# Designing a minibinder against Holliday junction resolvase

The target is Holliday junction resolvase.

Target sequence: MIFIAGNTPSSKNSKRIITITNKKTGKKTTRLINSEVTEKYIKTSKTDWILNKRNFLKMLENKEKPYKIELFFIRDSRRRFDYINAAQIIFDLMQEYDYIEDDDSTNVIPIFKGFEVDKAKAGVEIRVL

Starting binder sequence: NKKEEELEEFLVKAIQAAADKETPQELAKLLVSLVETRGFNAPLAVRAYQSAAFEETDEKEKANLEEKVKKAIEIKDREEAEAAAQ

The two are predicted to dock like this:
């Protein structure tokens, strides 16, 4: 299991467009997202994506596509959030850092374990089942 | 802004250089060390302490890192509140 620290952004707060580029394919994804919060998350999470890559790739060993990737969100508050939008930023960044080739149905089955609230532990726990 | 970005870039380069040779626990400890010695930045410190606490297996050290998370969050929240008031 790996952990990416920081409350995962959701697009309910999005009012800005960002572009995320897949380095392997050159594919650009444009999103309406709101926030200096999301931009800061993308920048500050870089160290965690680098730190966790080897352990994540080990979790893929002896498994076949599509990978069942379980997400458990630890929120920094009780404010409502959209699971789907939070998962989208996680899978986009997983593509950016070459954890996965693509997040389509041939590559990934997303699984939502749920969420809890703990400001001190805010982040996302990621497992490959 | 520029100072924070320079620290972030430094942390990224340091982790990339060590990533092939070190465990996630060792990399997280490296991040903690760099945040503590290269200019404290509360948002980056929260992240470093959280990642180190997650990877830590010794109960006493884990509790120490969790306390550092709490203190760094207090600093971060205070700085954000001060910025919003101006």
């Amino acid at each position: 299991m790996i952990f990416i620290a920081g409350n995962t952004p959701s697009s309910k707060n999005s009012k800005r467009i960002i572009t995320i580029t897949n380095k392997k394919t050159g594919k650009k994804t444009t999103r309406l997202i709101n926030s200096e919060v999301t931009e800061k998350y993308i920048k500050t999470s870089k160290t965690d994506w680098i730190l966790n890559k080897r352990n994540f790739l080990k979790m893929l060993e002896n498994k076949e596509k599509p990978y069942k990737i379980e997400l458990f969100f630890i929120r920094d508050s009780r404010r409502r959030f959209d699971y789907i939008n939070a998962a989208q930023i996680i899978f986009d960044l997983m593509q950016e850092y070459d954890y996965i080739e693509d997040d389509d149905s041939t590559n990934v089955i997303p699984i939502f374990k749920g969420f809890e609230v703990d400001k001190a532990k805010a982040g996302v726990e990621i497992r490959v089942l | 802004n520029k100072k924070e970005e320079e620290l972030e870039e430094f942390l990224v380069k340091a982790i990339q250089a060590a990533a092939d040779k070190e465990t996630p626990q060792e990399l997280a400890k490296l991040l903690v060390s760099l945040v503590e010695t290269r200019g404290f930045n509360a948002p980056l410190a929260v992240r470093a302490y959280q990642s180190a606490a997650f990877e830590e297996t010794d109960e006493k050290e884990k509790a120490n890192l969790e306390e550092k998370v709490k203190k760094a969050i207090e600093i971060k929240d205070r700085e954000e509140a001060e910025a919003a008031a101006q």

All structures and binding outcomes here are computed predictions, with no experimental measurements behind them.

## Contacts across the binder's helices

Each design is compared with the best so far, called the reference, which is initially the starting binder. The first edit is Q50V, in helix 3, where Q50 rests against target A5 and hydrogen-bonds to the backbone of target A120. In the prediction, Q50V seems to diminish affinity greatly. No reliable bound arrangement emerges. Valine's side chain cannot form hydrogen bonds, so the lost link to the target backbone is a likely cause.

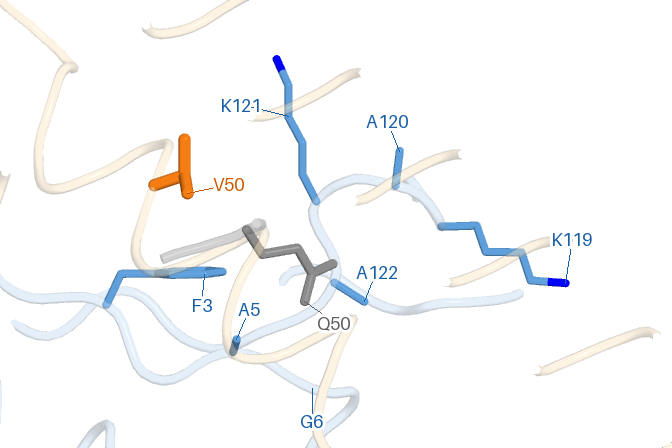
Q50V is overlaid on the reference pose near target A5 and A120, with the old side chain gray, the new one orange and target residues blue. These views use one predicted model apiece and draw its polar contacts as dashes; the text counts only contacts that most of the models share.

E8L changes a helix 1 glutamate that only grazes target K43 and T44. If we introduce E8L, we see much looser predicted binding. The binder cannot be placed with confidence. This stretch of the target is rich in lysine, so a negative charge may help even without close contact.

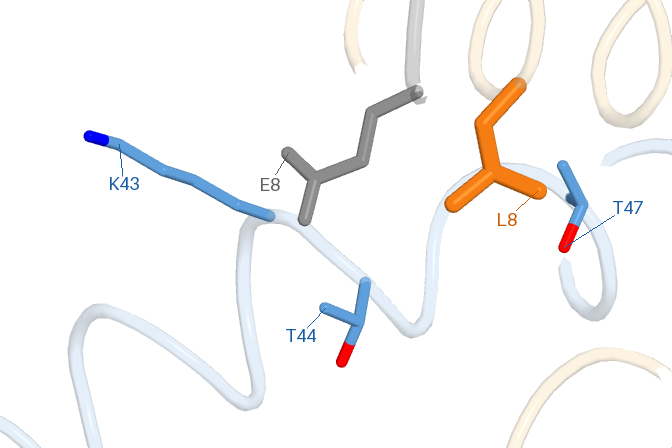
E8L is overlaid on the reference pose beside target K43, T44 and T47.

In helix 2, A28L enlarges an alanine that lightly brushes target L51. With A28L, computed affinity for the target decreases sharply. The model gives no dependable complex, perhaps because there is too little room here for a leucine.

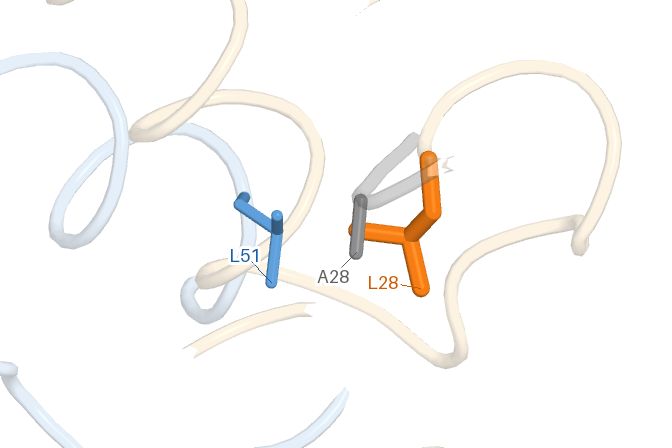
A28L is superimposed on the reference pose next to target L51.

V69M replaces a helix 4 valine that sits against target A120. Were the binder to take on V69M, the expected result would be a large loss of binding. The new contacts are uncertain, but valine may fit this spot too closely for a differently shaped side chain to substitute.

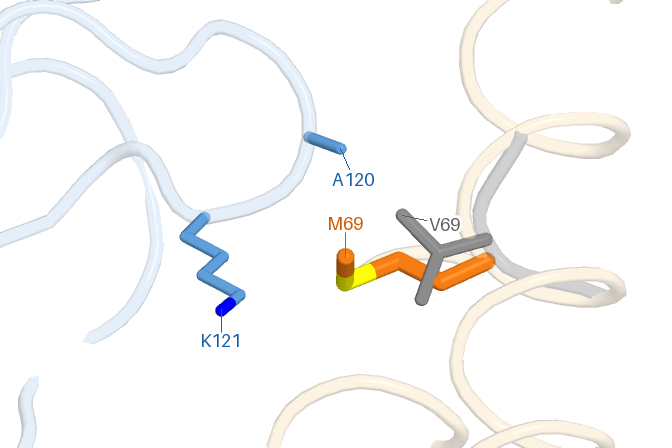
V69M is laid onto the reference pose beside target A120 and K121.

Q50F puts an aromatic ring in place of the glutamine that bridges target A5 and A120. There is reason to expect that Q50F makes binding much weaker. No convincing docked structure results. A small and a large hydrophobic residue both fare badly here, which suggests that the polar amide matters.

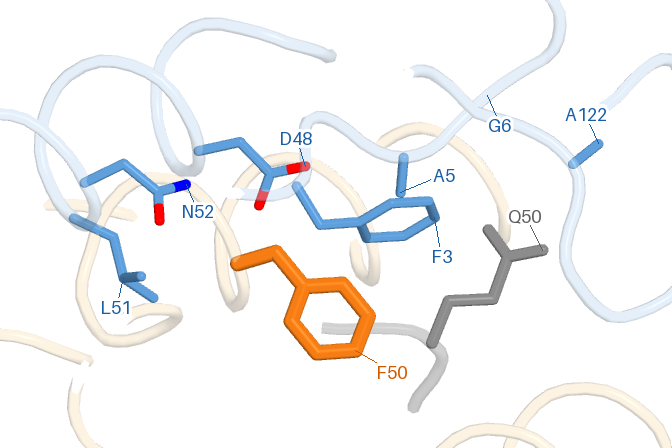
Q50F is overlaid on the reference pose among target F3, A5, D48 and L51.

I73M alters the helix 4 isoleucine lying against target K119 and A120. This edit seems to cut modelled affinity severely. The binder's placement becomes uncertain. Methionine is similar in size but more flexible, and may supply a less well-defined packing surface.

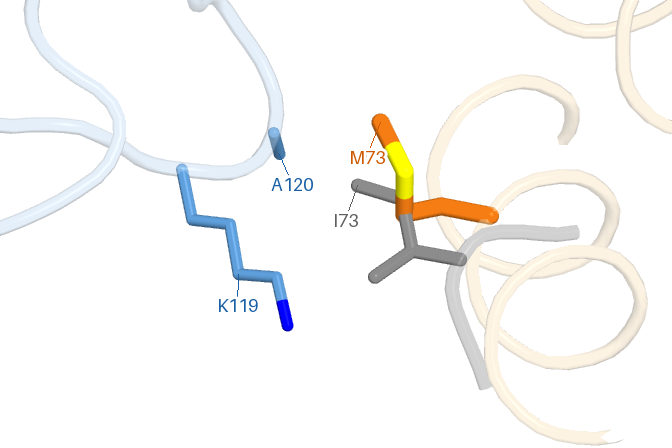
I73M is shown with target K119 and A120.

V12I adds one carbon to the helix 1 valine that leans on target K46. If we introduce V12I, the prediction is far looser binding. There is no trustworthy complex to inspect. Crowding is possible, though the original contact does not explain so large an effect.

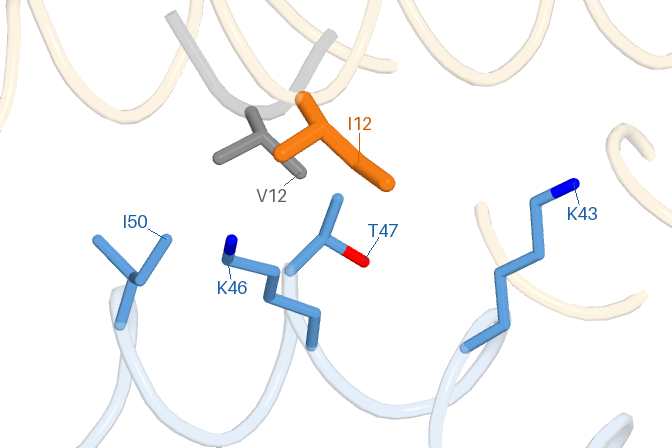
V12I is shown among target K43, K46, T47 and I50.

In helix 3, F54D replaces a phenylalanine that covers target M1, I2 and F3. In the event of F54D, affinity is expected to fall steeply. The model settles on no clear binding mode. A small, charged aspartate is probably a poor partner for the target's hydrophobic N-terminal residues.

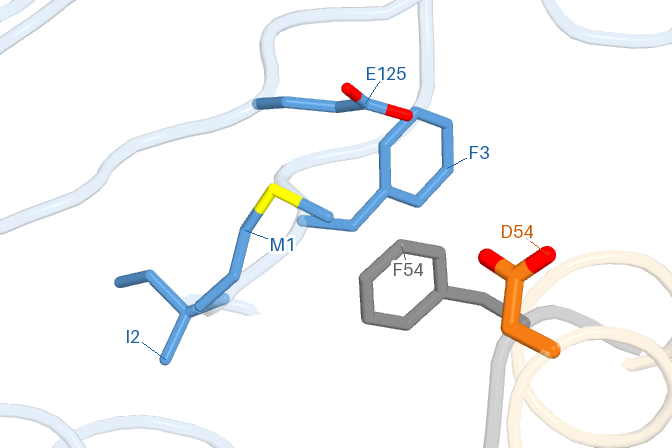
F54D is superimposed on the reference pose by target M1, I2, F3 and E125.

V69I lengthens the valine that meets target A120 while keeping its branch near the backbone. Were the binder to adopt V69I, the predicted result would be a major loss of binding. Its position on the target is left unresolved. Both isoleucine and methionine are larger than valine, so limited space could account for both results. The starting binder remains the reference.

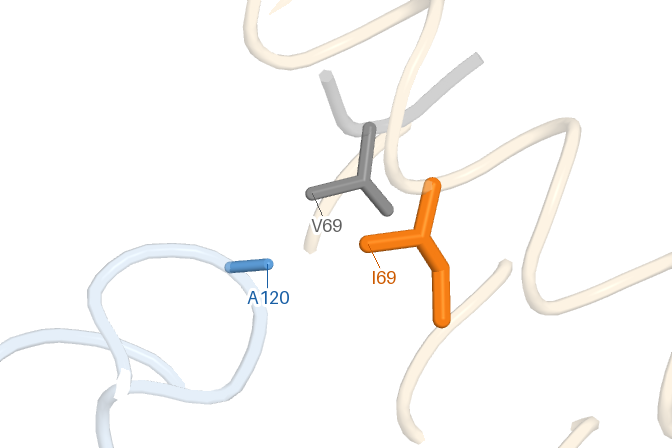
V69I is shown beside target A120.

## Along the target helix from T44 to L51

Q16E gives a negative charge to a helix 1 position where glutamine lies against target I50. We can expect Q16E to make binding stronger. Glutamate keeps the same contact with target I50, so packing does not explain the gain. One possibility is longer-range attraction to target K46 and R54, on the same face of that helix. Q16E is carried forward in the new reference.

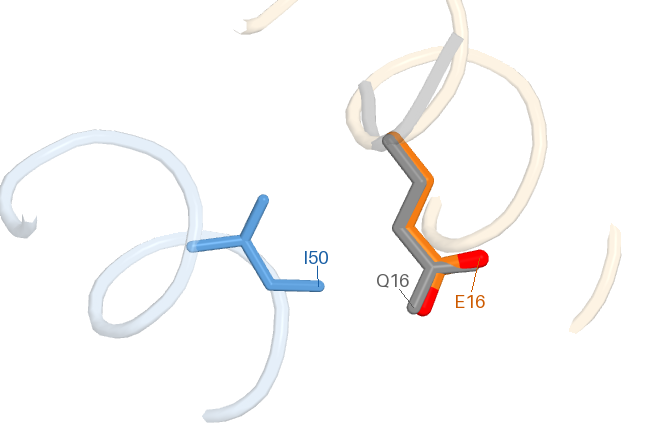
Q16E is shown next to target I50.

R47A shortens an arginine in helix 3. That arginine hydrogen-bonds to the backbones of target A5 and T44 and to the T44 side chain, forms a salt bridge with target D48, and nestles against all of these and target S45. R47A seems to diminish predicted affinity drastically. No credible complex remains, probably because a methyl group offers none of arginine's reach, charge or hydrogen-bond donors.

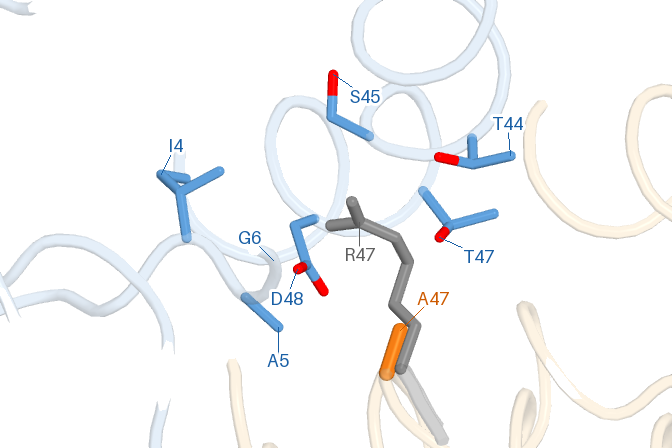
R47A is laid onto the reference pose near target A5, T44, S45 and D48.

L27I swaps the helix 2 leucine that presses on target L51 for its isomer. If we introduce L27I, what we see in the model is looser binding. Isoleucine still contacts target L51. Its branch lies closer to the backbone, which may suit the helix or the local packing less well. The reference still carries Q16E alone.

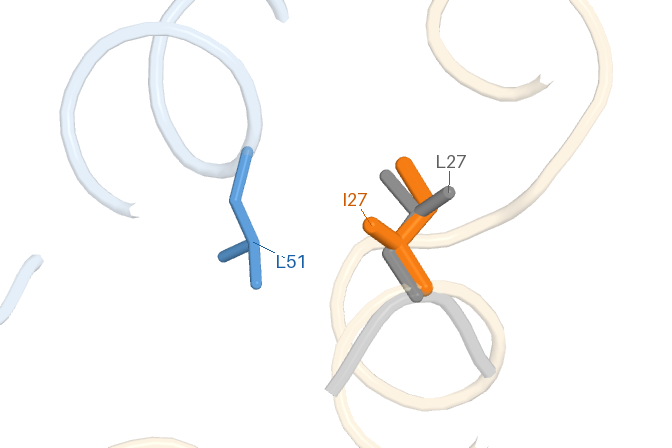
L27I is shown against target L51.

## Around target D48, R54 and N55

E22L changes the loop between helices 1 and 2, where the backbone of E22 hydrogen-bonds to target R54. With E22L, predicted affinity drops a long way. The binder has no well-supported position on the target. Leucine could make the same backbone bond, so that contact alone does not explain the loss; the glutamate side chain may help shape the loop.

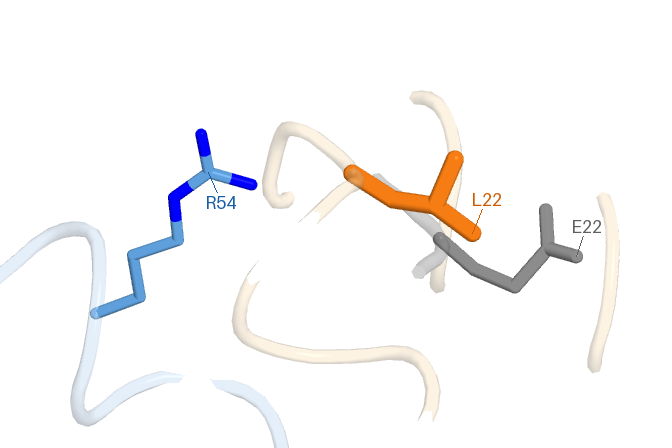
E22L is shown near target R54.

In helix 3, S51H replaces a serine that hydrogen-bonds to target D48. Were the binder to take on S51H, the computed result would be a decline in binding. Histidine keeps a hydrogen bond to target D48 and adds packing against both it and target F3. The ring may crowd a site suited to serine, showing that extra contacts need not improve a design.

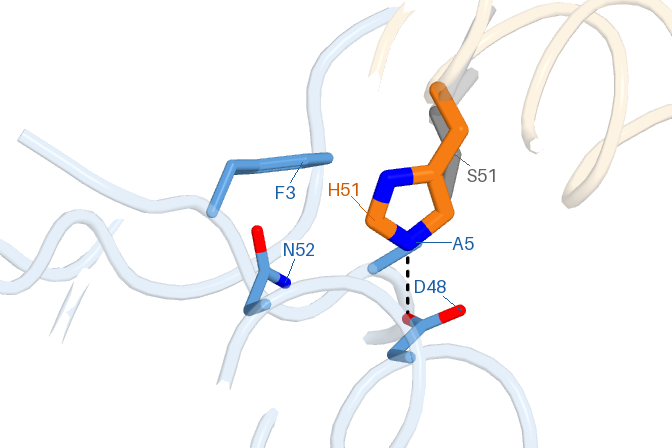
S51H is shown among target F3, A5, D48 and N52.

E22D keeps the charge but shortens the loop residue whose backbone bonds to target R54. There is reason to expect that E22D makes binding far weaker. The bound arrangement cannot be assigned reliably. Taken with E22L, this suggests that negative charge is not enough and that glutamate's length matters too. The reference is unchanged.

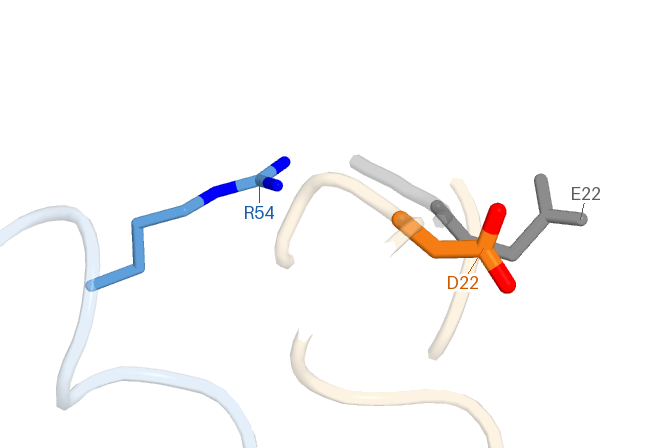
E22D is shown beside target R54.

E55L replaces a helix 3 glutamate in glancing contact with target L51 and N52. E55L seems to enhance predicted affinity greatly. The leucine itself only skims target L51 and N55, but elsewhere binder P24 gains packing against target R54. Removing a charge beside the target's hydrophobic L51 may let the surfaces settle together, although the light direct contacts do not fully explain the gain. E55L is kept alongside Q16E.

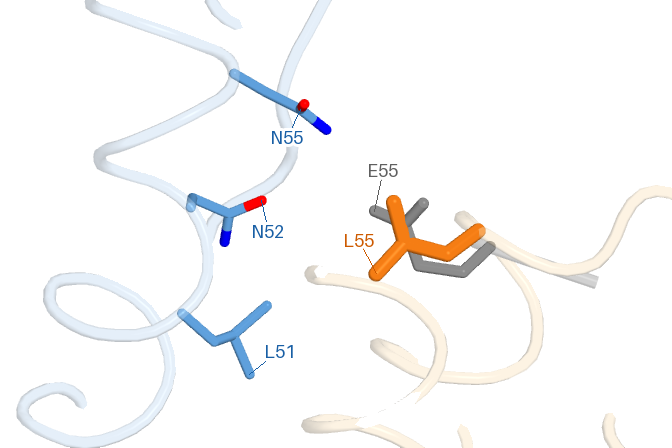
E55L is shown with target L51, N52 and N55.

## The whole interface

The best design overall is Q16E/E55L, which is predicted to bind far better than the starting binder.

Final binder sequence: NKKEEELEEFLVKAIEAAADKETPQELAKLLVSLVETRGFNAPLAVRAYQSAAFLETDEKEKANLEEKVKKAIEIKDREEAEAAAQ

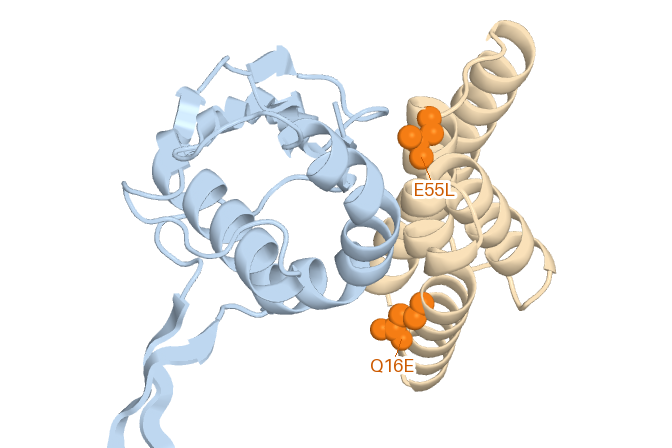
The final complex is shown with the target pale blue, the binder pale orange and the Q16E/E55L side chains as orange spheres.

The predictions favor a polar center on binder helix 3: R47 paired with target D48 and bonded to target A5 and T44, Q50 reaching the backbone of target A120, and a small S51 bonded to target D48. Beside it they favor hydrophobic side chains, with binder F54 over the target's N-terminal residues and binder L27 and L55 near target L51.

They also favor glutamate at binder positions 8, 16 and 22, along a target helix bearing several positive charges. In the final model, binder E8 forms a salt bridge with target K40. The binder's E4 and D77 salt bridges and its I15, P24 and L31 packing are also part of the interface, though no edit tests them.

The models argue against stripping the polar groups from binder R47 or Q50, replacing F54 with a small acid, or adding bulk at binder V12, A28, S51 or V69. Even conservative swaps at binder E22, L27 and I73 lower predicted binding, so this target appears to need the particular shape of these side chains as well as their chemistry.